An arginine sits beside a lysine in a loop of our target, the coenzyme Q-binding protein COQ10 START domain-containing protein, bringing positive charge to a largely hydrophobic site. Our binder is a helical minibinder of 94 residues. Every structure and binding effect here is computed, and none is measured.

The target sequence: MECSVVVHALLPGADAQRTFDRLADFGAYPEFTDAVRTVAVTTLSPTQVESAWEVNFRKGILVWTERDDIDPVARRIDFAQTKGDFSVFTGSWLVVEEDDVVRVEFASRFDLGIASLASLIDPVACAALRDAVGDILRGLFGADIEIDAVEAAPVAV

The starting binder: NNLKNKKLFEKLKQIYKNLIVIIQQLGIDVQVDGLKDYLDEIKEKLDVIEESKGKYDEFEEDLEEIKELFKKAIKIVKKEIKKELKKEEKELNN

This is the structural model for those sequences.
């Protein structure tokens, strides 16, 4: 009973490492997008942070804390909620260089936690997360970047 | 036993939090059909058990009552979600 959301952004002419460094600088997000109200980052080790988020989502604000594993060599971030408004929220960011284009991928699974309501709310919640991620990416990398987003069907758990 | 009832209690607390988030995110009016009364009673019963500080076996009947109150509350919420989504669909098509 989880939704899967995948978003891709294409950044022609970008530098992959600079793109990843900007993506991983979570604390800066409120400067670049109205979707993110606040982020507080606590460094746990060279490759692991805890980040606390307050994000505009539909008719309200979602608040959560997550653990983030950051791999600057693979240009990958894996995250999972440790506390907050989602029942489940896990996923990854990946930055890949393909020819002269940098591609940013966000992939996630999430669940708001009421199984008997899922068929009604999952499509709406998936669309809202897709839109929030798109807004973040446009704020970080430019309003006119090409974004390809896929809302997935609920995944049985 | 007390461990099983503790696990059930923790699950019911999480369901309450999740339901409140859903109500807020979908803009559901809690004043309909006694929904607020059910939510308030659930919250009150959960708070009493929380204040017992580990005496979960003494509240086994209350835990079952909370499950029944959730069924009633979720039935109302489901109806209201359908109504709200139809309203949003009409607004997008205009």
């Amino acid at each position: 009973m989880e939704c899967s959301v995948v978003v891709h952004a294409l950044l022609p002419g970008a530098d992959a490492q600079r793109t990843f460094d900007r993506l991983a600088d979570f604390g800066a997000y409120p400067e670049f997008t109205d979707a993110v109200r606040t982020v507080a980052v606590t460094t746990l080790s060279p490759t692991q942070v805890e980040s606390a988020w307050e994000v505009n989502f539909r008719k309200g604000i979602l608040v959560w804390t997550e653990r983030d594993d950051i791999d600057p060599v693979a240009r990958r971030i894996d995250f999972a909620q440790t506390k907050g408004d989602f029942s489940v929220f896990t996923g990854s960011w990946l930055v890949v260089e393909e020819d002269d284009v940098v591609r940013v991928e966000f992939a996630s699974r999430f669940d708001l936690g009421i199984a008997s309501l899922a068929s009604l709310i999952d499509p709406v919640a998936c669309a809202a997360l897709r839109d929030a991620v798109g807004d973040i990416l446009r704020g970080l990398f430019g309003a006119d970047i090409e974004i390809d987003a896929v809302e997935a069907a609920p995944v049985a758990v | 036993n007390n461990l099983k009832n503790k696990k059930l209690f923790e699950k019911l607390k999480q369901i309450y939090k999740n339901l409140i988030v859903i109500i807020q995110q979908l803009g559901i009016d809690v004043q309909v059909d006694g929904l607020k009364d059910y939510l308030d009673e659930i919250k009150e019963k959960l708070d009493v058990i929380e204040e017992s500080k580990g005496k979960y076996d003494e509240f086994e009947e209350d835990l079952e009552e909370i499950k029944e109150l959730f069924k009633k509350a979720i039935k109302i919420v489901k109806k209201e979600i359908k109504k709200e989504l139809k309203k949003e669909e009409k607004e997008l098509n205009n």

The binder's first helix lies across the target's D85, L112, G113 and I114 and reaches toward F57 and R58. Its third helix covers the target's L117, L120 and I121, and forms salt bridges with that charged pair, R58 and K59. Each round edits the baseline, meaning the best binder so far.

Q: Should I74V with E84D be avoided?

A: Yes, predicted binding drops. Both edits shorten third-helix side chains. The binder's V74 still meets target L117, but its D84 loses the salt bridge to target K59. Binder E88 also loses K59, Q25 loses its hydrogen bond to target R58, and I81 leaves target L117. Shorter reach may be the trouble, though we cannot separate the edits.

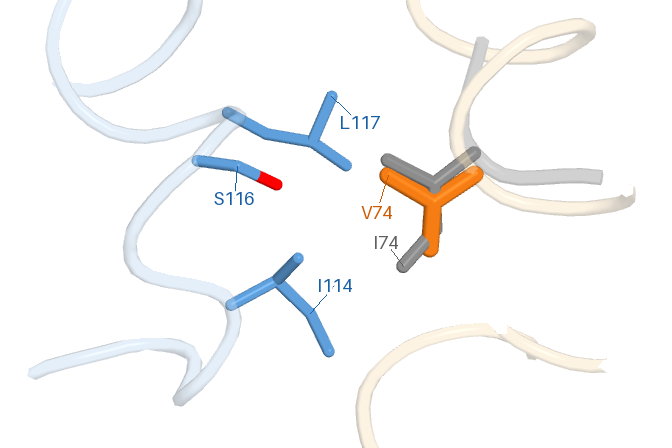
I74V near target I114, S116 and L117, with the old side chain gray, the new one orange and target residues blue. Here and below, any dashes link polar atoms that lie close in one sampled model; only those that persist from model to model count as bonds in the text.

Q: Can the K17I variant out-bind the baseline?

A: Yes, it is predicted to. Either side chain only grazes target G84 and D85. Nearby, however, binder Q14 gains hydrogen bonds to the target backbone at G84 and F86, and binder N18 gains one at D85. The benefit seems indirect, perhaps from a better-seated first helix. K17I joins the baseline.

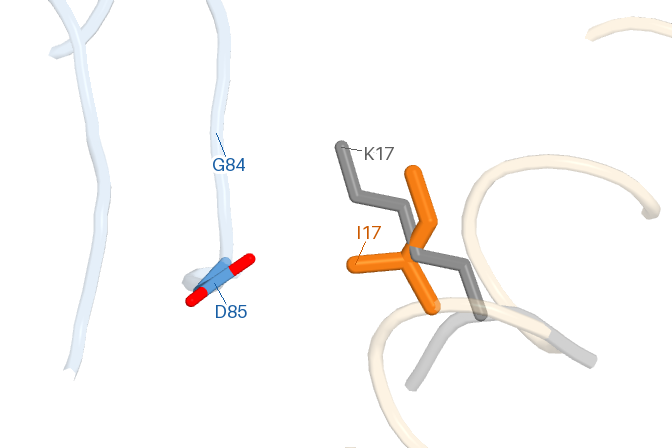
K17I beside target G84 and D85.

Q: Should we prioritize L85D when choosing which binders to make?

A: No, predicted binding falls sharply. The binder's L85 rests against target L120, and with aspartate there the complex cannot be modelled reliably. A charge pressed against a leucine would give up water and get little back, which is a likely explanation.

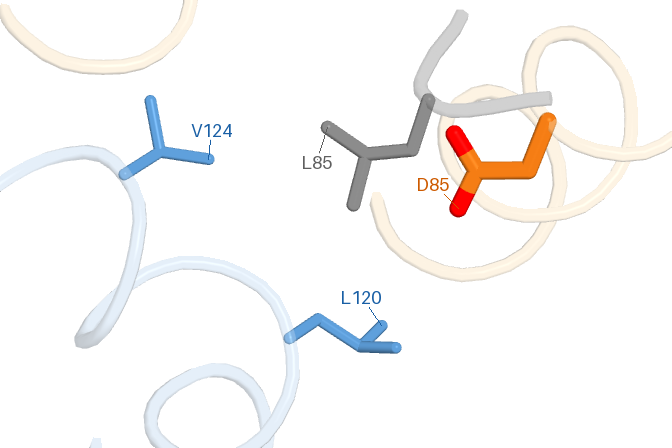
L85D laid onto the baseline's pose, near target L120 and V124.

Q: If K78E were adopted, would it be worth keeping?

A: Not especially; computed binding barely changes. The binder's K78 lies against target L117 and L120, while glutamate keeps only L117. Since reversing the charge matters so little, the carbon stem of the side chain probably does the work. The baseline keeps K78.

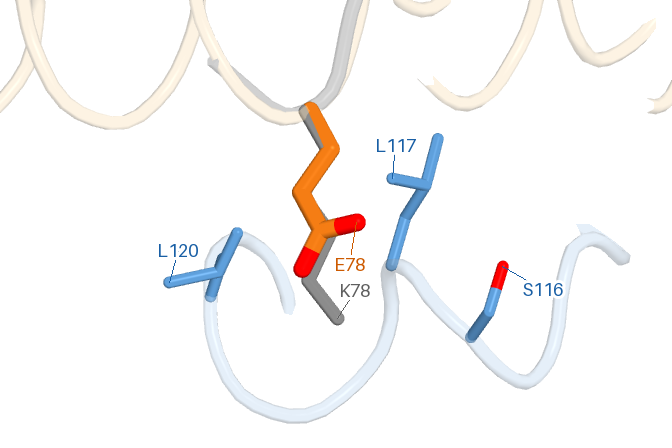
K78E near target S116, L117 and L120.

Q: Should I74Y be avoided?

A: Yes, modelled binding weakens. In this baseline the binder's I74 touches both I114 and L117 of the target, whereas tyrosine touches only I114. A large, flat ring seems to fit between these aliphatic side chains less well than isoleucine.

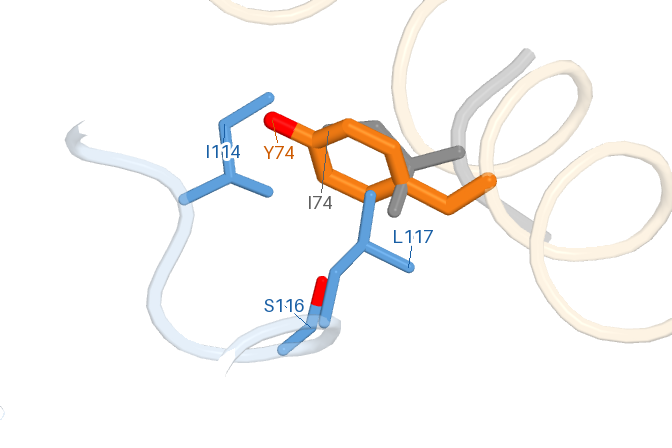
I74Y near target I114, S116 and L117.

Q: Can the V21L variant out-bind the baseline?

A: No, it is predicted to fall far short. Leucine keeps valine's contact with target D85 and adds target L62. Binder N18 also gains a hydrogen bond to target S87, and Q25 one to the backbone of target K59. These gains do not explain the loss; perhaps the larger side chain crowds a spot sized for valine.

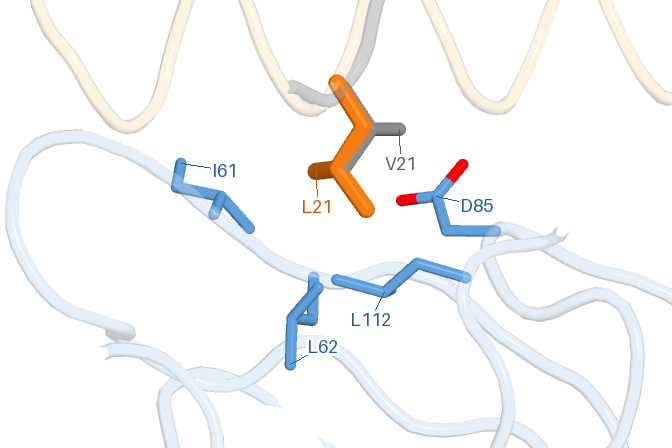
V21L among target I61, L62, D85 and L112.

Q: Should we prioritize K78V?

A: No, expected binding falls steeply. Valine touches target L117 and L120, just as lysine does, but other contacts go: binder Q14 with the backbone of target F86, I74 with target I114, and E88 with target K59. Lysine and glutamate both suit helices, so short, beta-branched valine may be disturbing the third helix.

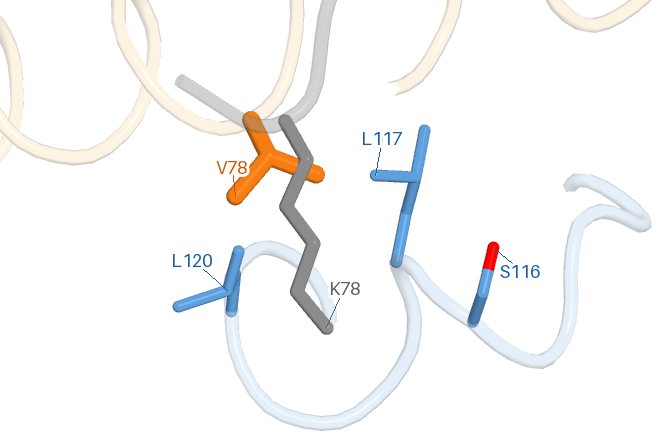
K78V near target S116, L117 and L120.

Q: If E88Q were adopted, would it be worth keeping?

A: No, predicted binding declines. The binder's E88 forms salt bridges with target R58 and K59, while glutamine holds no lasting contact with the target. The two side chains are nearly the same shape, so the negative charge appears to be what matters.

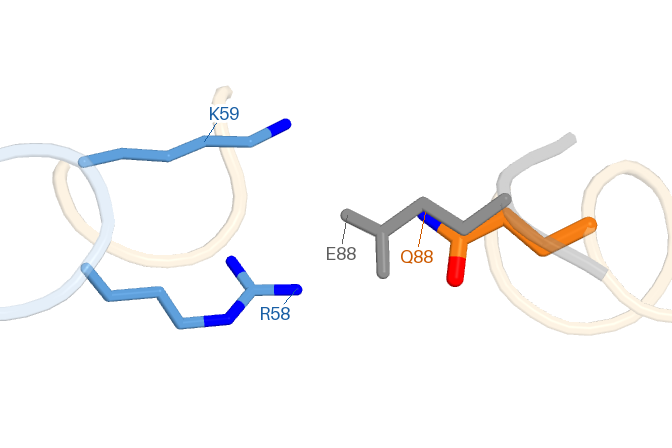
E88Q facing target R58 and K59.

Q: Should L85P be avoided?

A: Yes, computed binding drops heavily. In place of the binder leucine's contact with target L120, we get no trustworthy model of the complex. Proline lacks the backbone NH that a helix uses for hydrogen bonding. Like aspartate, it probably both removes a useful hydrophobic contact and unsettles the helix.

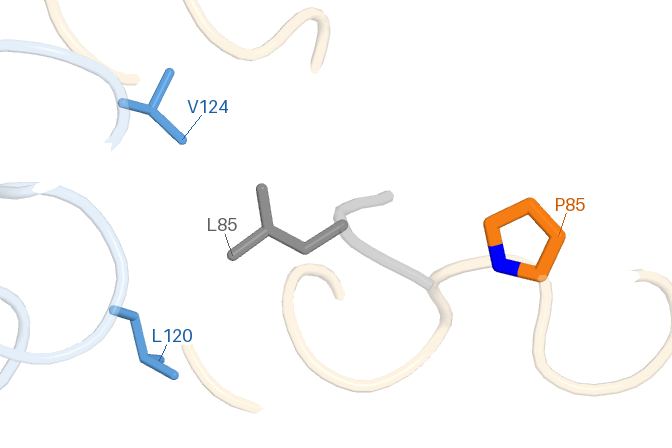
L85P laid onto the baseline's pose, near target L120 and V124.

Q: Can the G27N variant out-bind the baseline?

A: No, the prediction is roughly a tie. This position is in the binder loop after the first helix, and either residue just brushes target K59. Binder Q24 and Q25 gain hydrogen bonds to the target backbone at I61 and K59, respectively, with no evident benefit. G27 stays.

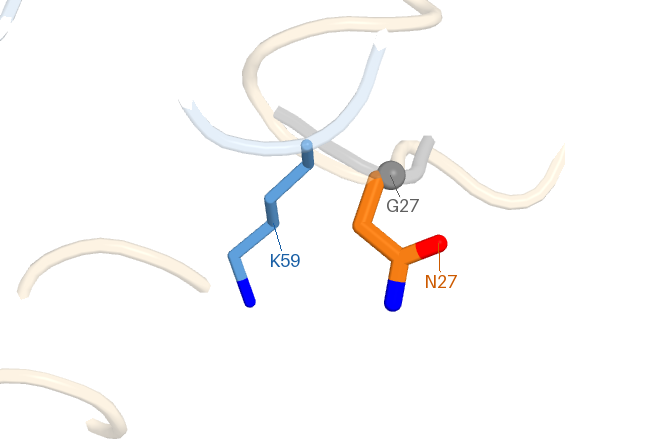
G27N near target K59.

Q: Should we prioritize N2Y with I15K?

A: Yes, predicted binding rises. Binder position 2 stays clear of the target before and after. At position 15, isoleucine only skims target I114, whereas lysine settles against it, presumably using its long carbon stem. Binder L19 meanwhile loses I114. The contacts point toward K15, but neither edit is tested alone, so neither can claim the gain. Both join the baseline.

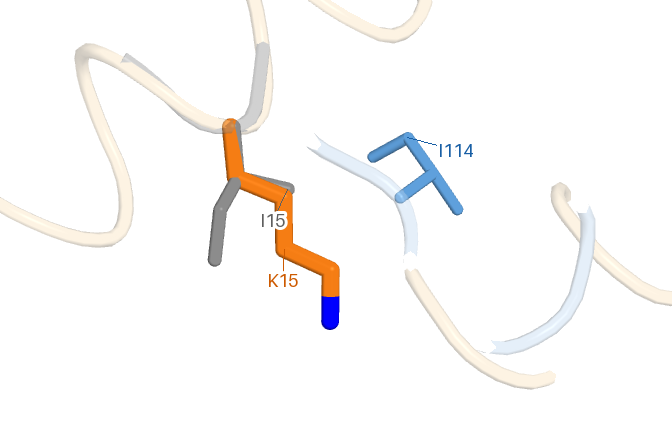
I15K beside target I114.

Q: If Q14K and E88Y were adopted together, would they be worth keeping?

A: No, modelled binding declines severely. The binder's K14 preserves glutamine's hydrogen bonds to the target backbone at G84 and F86. Its Y88, however, loses the salt bridges to target R58 and K59 and finds no replacement. That echoes E88Q, although Q14K may contribute to this larger loss.

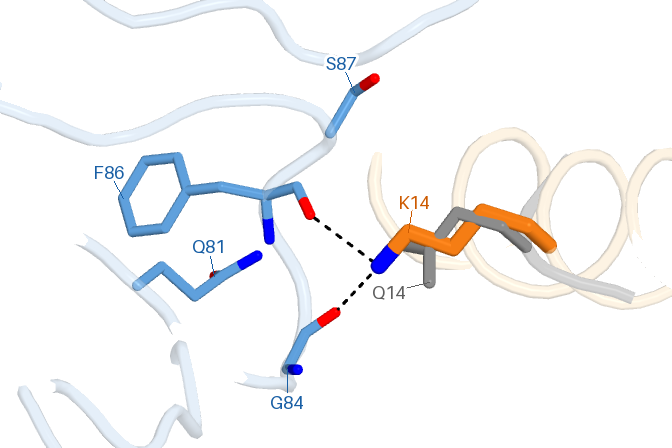
Q14K near target Q81, G84, F86 and S87.

Q: Should E88D be avoided?

A: Yes, binding is expected to drop. Aspartate keeps the salt bridge to target R58 but loses target K59, and binder E84 loses K59 as well. Charge alone therefore seems insufficient: glutamate's extra carbon probably lets it reach both basic residues.

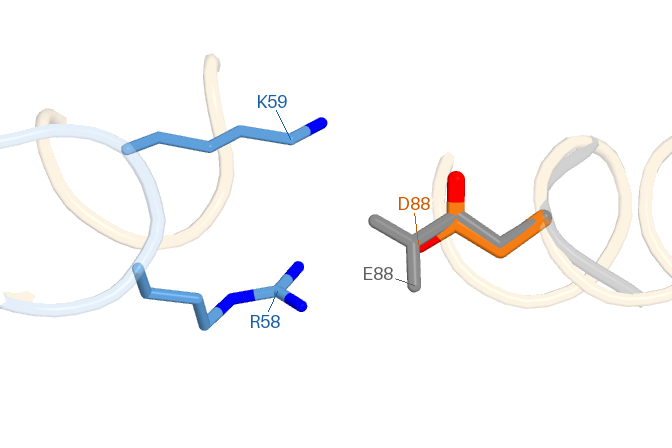
E88D facing target R58 and K59.

Q: Can the V21R variant out-bind the baseline?

A: No, its predicted binding is much weaker. Arginine keeps valine's contact with target D85 and adds a salt bridge to it. Binder Q25 gains hydrogen bonds to the target backbone at K59 and I61, and L26 meets target R58. But binder Q14 lets go of target G84 and F86, and I22 leaves target L112. As with leucine, extra bulk may be displacing the helix.

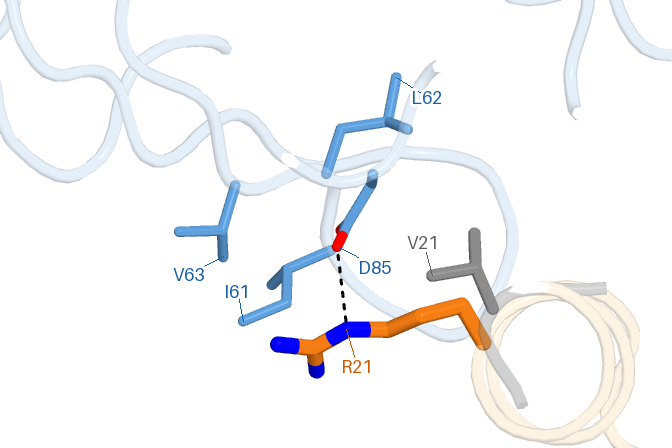
V21R among target I61, L62, V63 and D85.

Q: Should we prioritize V21R with I74L?

A: No, computed binding falls a long way. Binder R21 again pairs with target D85, while L74 keeps target L117 and loses I114. Binder Q14 again loses its hydrogen bonds, and N18 leaves target L112. New contacts, from binder N18, L19 and Q25 to target G113, I114 and K59 respectively, do not compensate. V21R alone is already very costly, so we learn little about I74L.

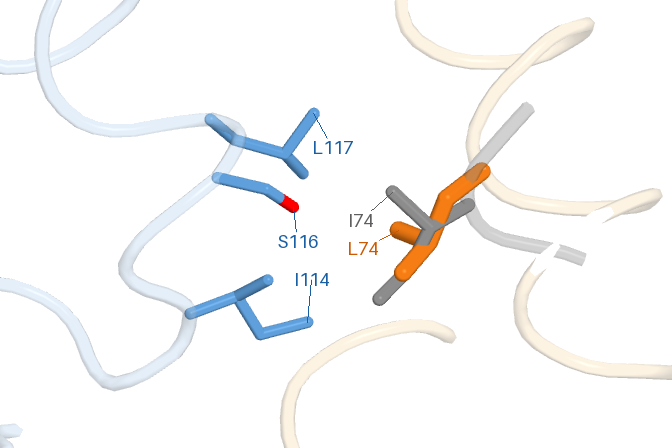
I74L near target I114, S116 and L117.

Q: If L26F were adopted, would it be worth keeping?

A: Yes, predicted binding improves. At the end of the binder's first helix, L26 makes only glancing contact with target R58, K59 and I121. Phenylalanine sits firmly against target R58, I121 and V124. The ring plausibly fills space that leucine leaves open, outweighing binder K78's lost contact with target L120. L26F joins the baseline.

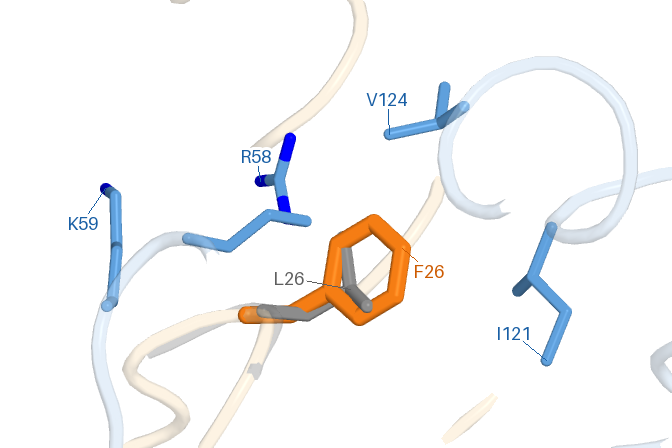
L26F among target R58, K59, I121 and V124.

Q: Should N18D be avoided?

A: Yes, modelled binding drops. Aspartate still lies against target L112, G113 and I114, but loses asparagine's hydrogen bond to the backbone of target D85. Binder Q14's bonds to target G84 and F86 go too. Asparagine's amide can donate a hydrogen bond and aspartate's carboxylate cannot, and repulsion from the acidic target D85 may add to the cost.

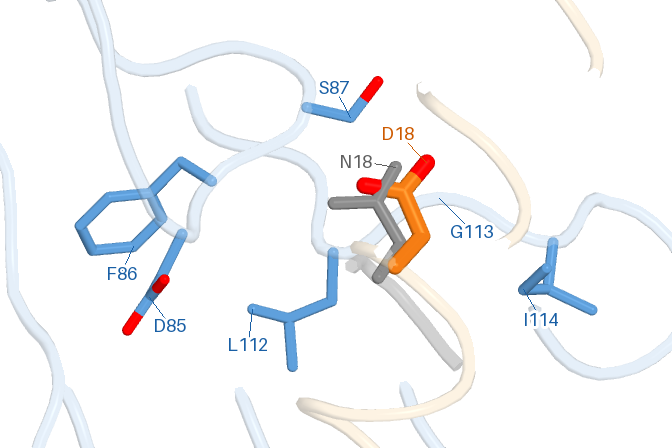
N18D near target D85, F86, S87, L112, G113 and I114.

The best design overall carries N2Y, I15K, K17I and L26F. Its interface is modelled with confidence, and its predicted binding is far better than that of the starting binder.

The final binder: NYLKNKKLFEKLKQKYINLIVIIQQFGIDVQVDGLKDYLDEIKEKLDVIEESKGKYDEFEEDLEEIKELFKKAIKIVKKEIKKELKKEEKELNN

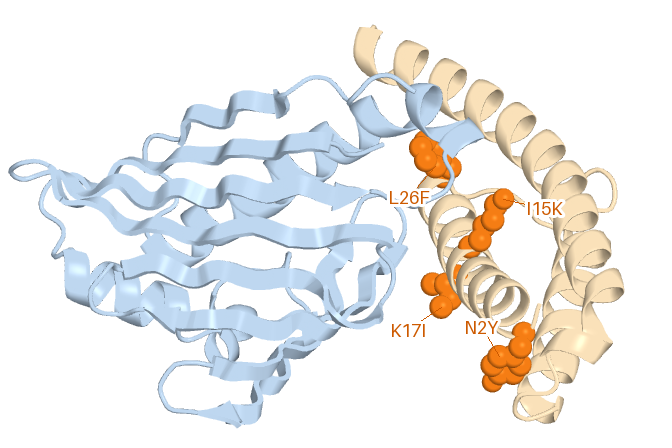
The whole final complex, with the target pale blue, the binder pale orange and the side chains that differ from the start as orange spheres.

So what does this target want from a binder? Over its hydrophobic stretch from L112 to V124, the predictions favor nonpolar side chains: binder I22 and I81 in the middle, isoleucine at 74, leucine at 85, and a phenylalanine at 26 that also reaches target R58. Binder position 78 accepts a long side chain of either charge.

Along the target backbone from G84 to F86, the predictions favor hydrogen-bond donors, the binder's Q14 and N18, with isoleucine nearby at 17 and a small valine at 21. Facing target R58 and K59, they favor glutamate at binder position 88, for both charge and reach, with E84 alongside and Q25 bonding to the neighboring target backbone.

They disfavor larger side chains at binder position 21, even when these add contacts, along with aspartate at 18, tyrosine at 74, valine at 78, aspartate or proline at 85, and a shorter or uncharged residue at 88.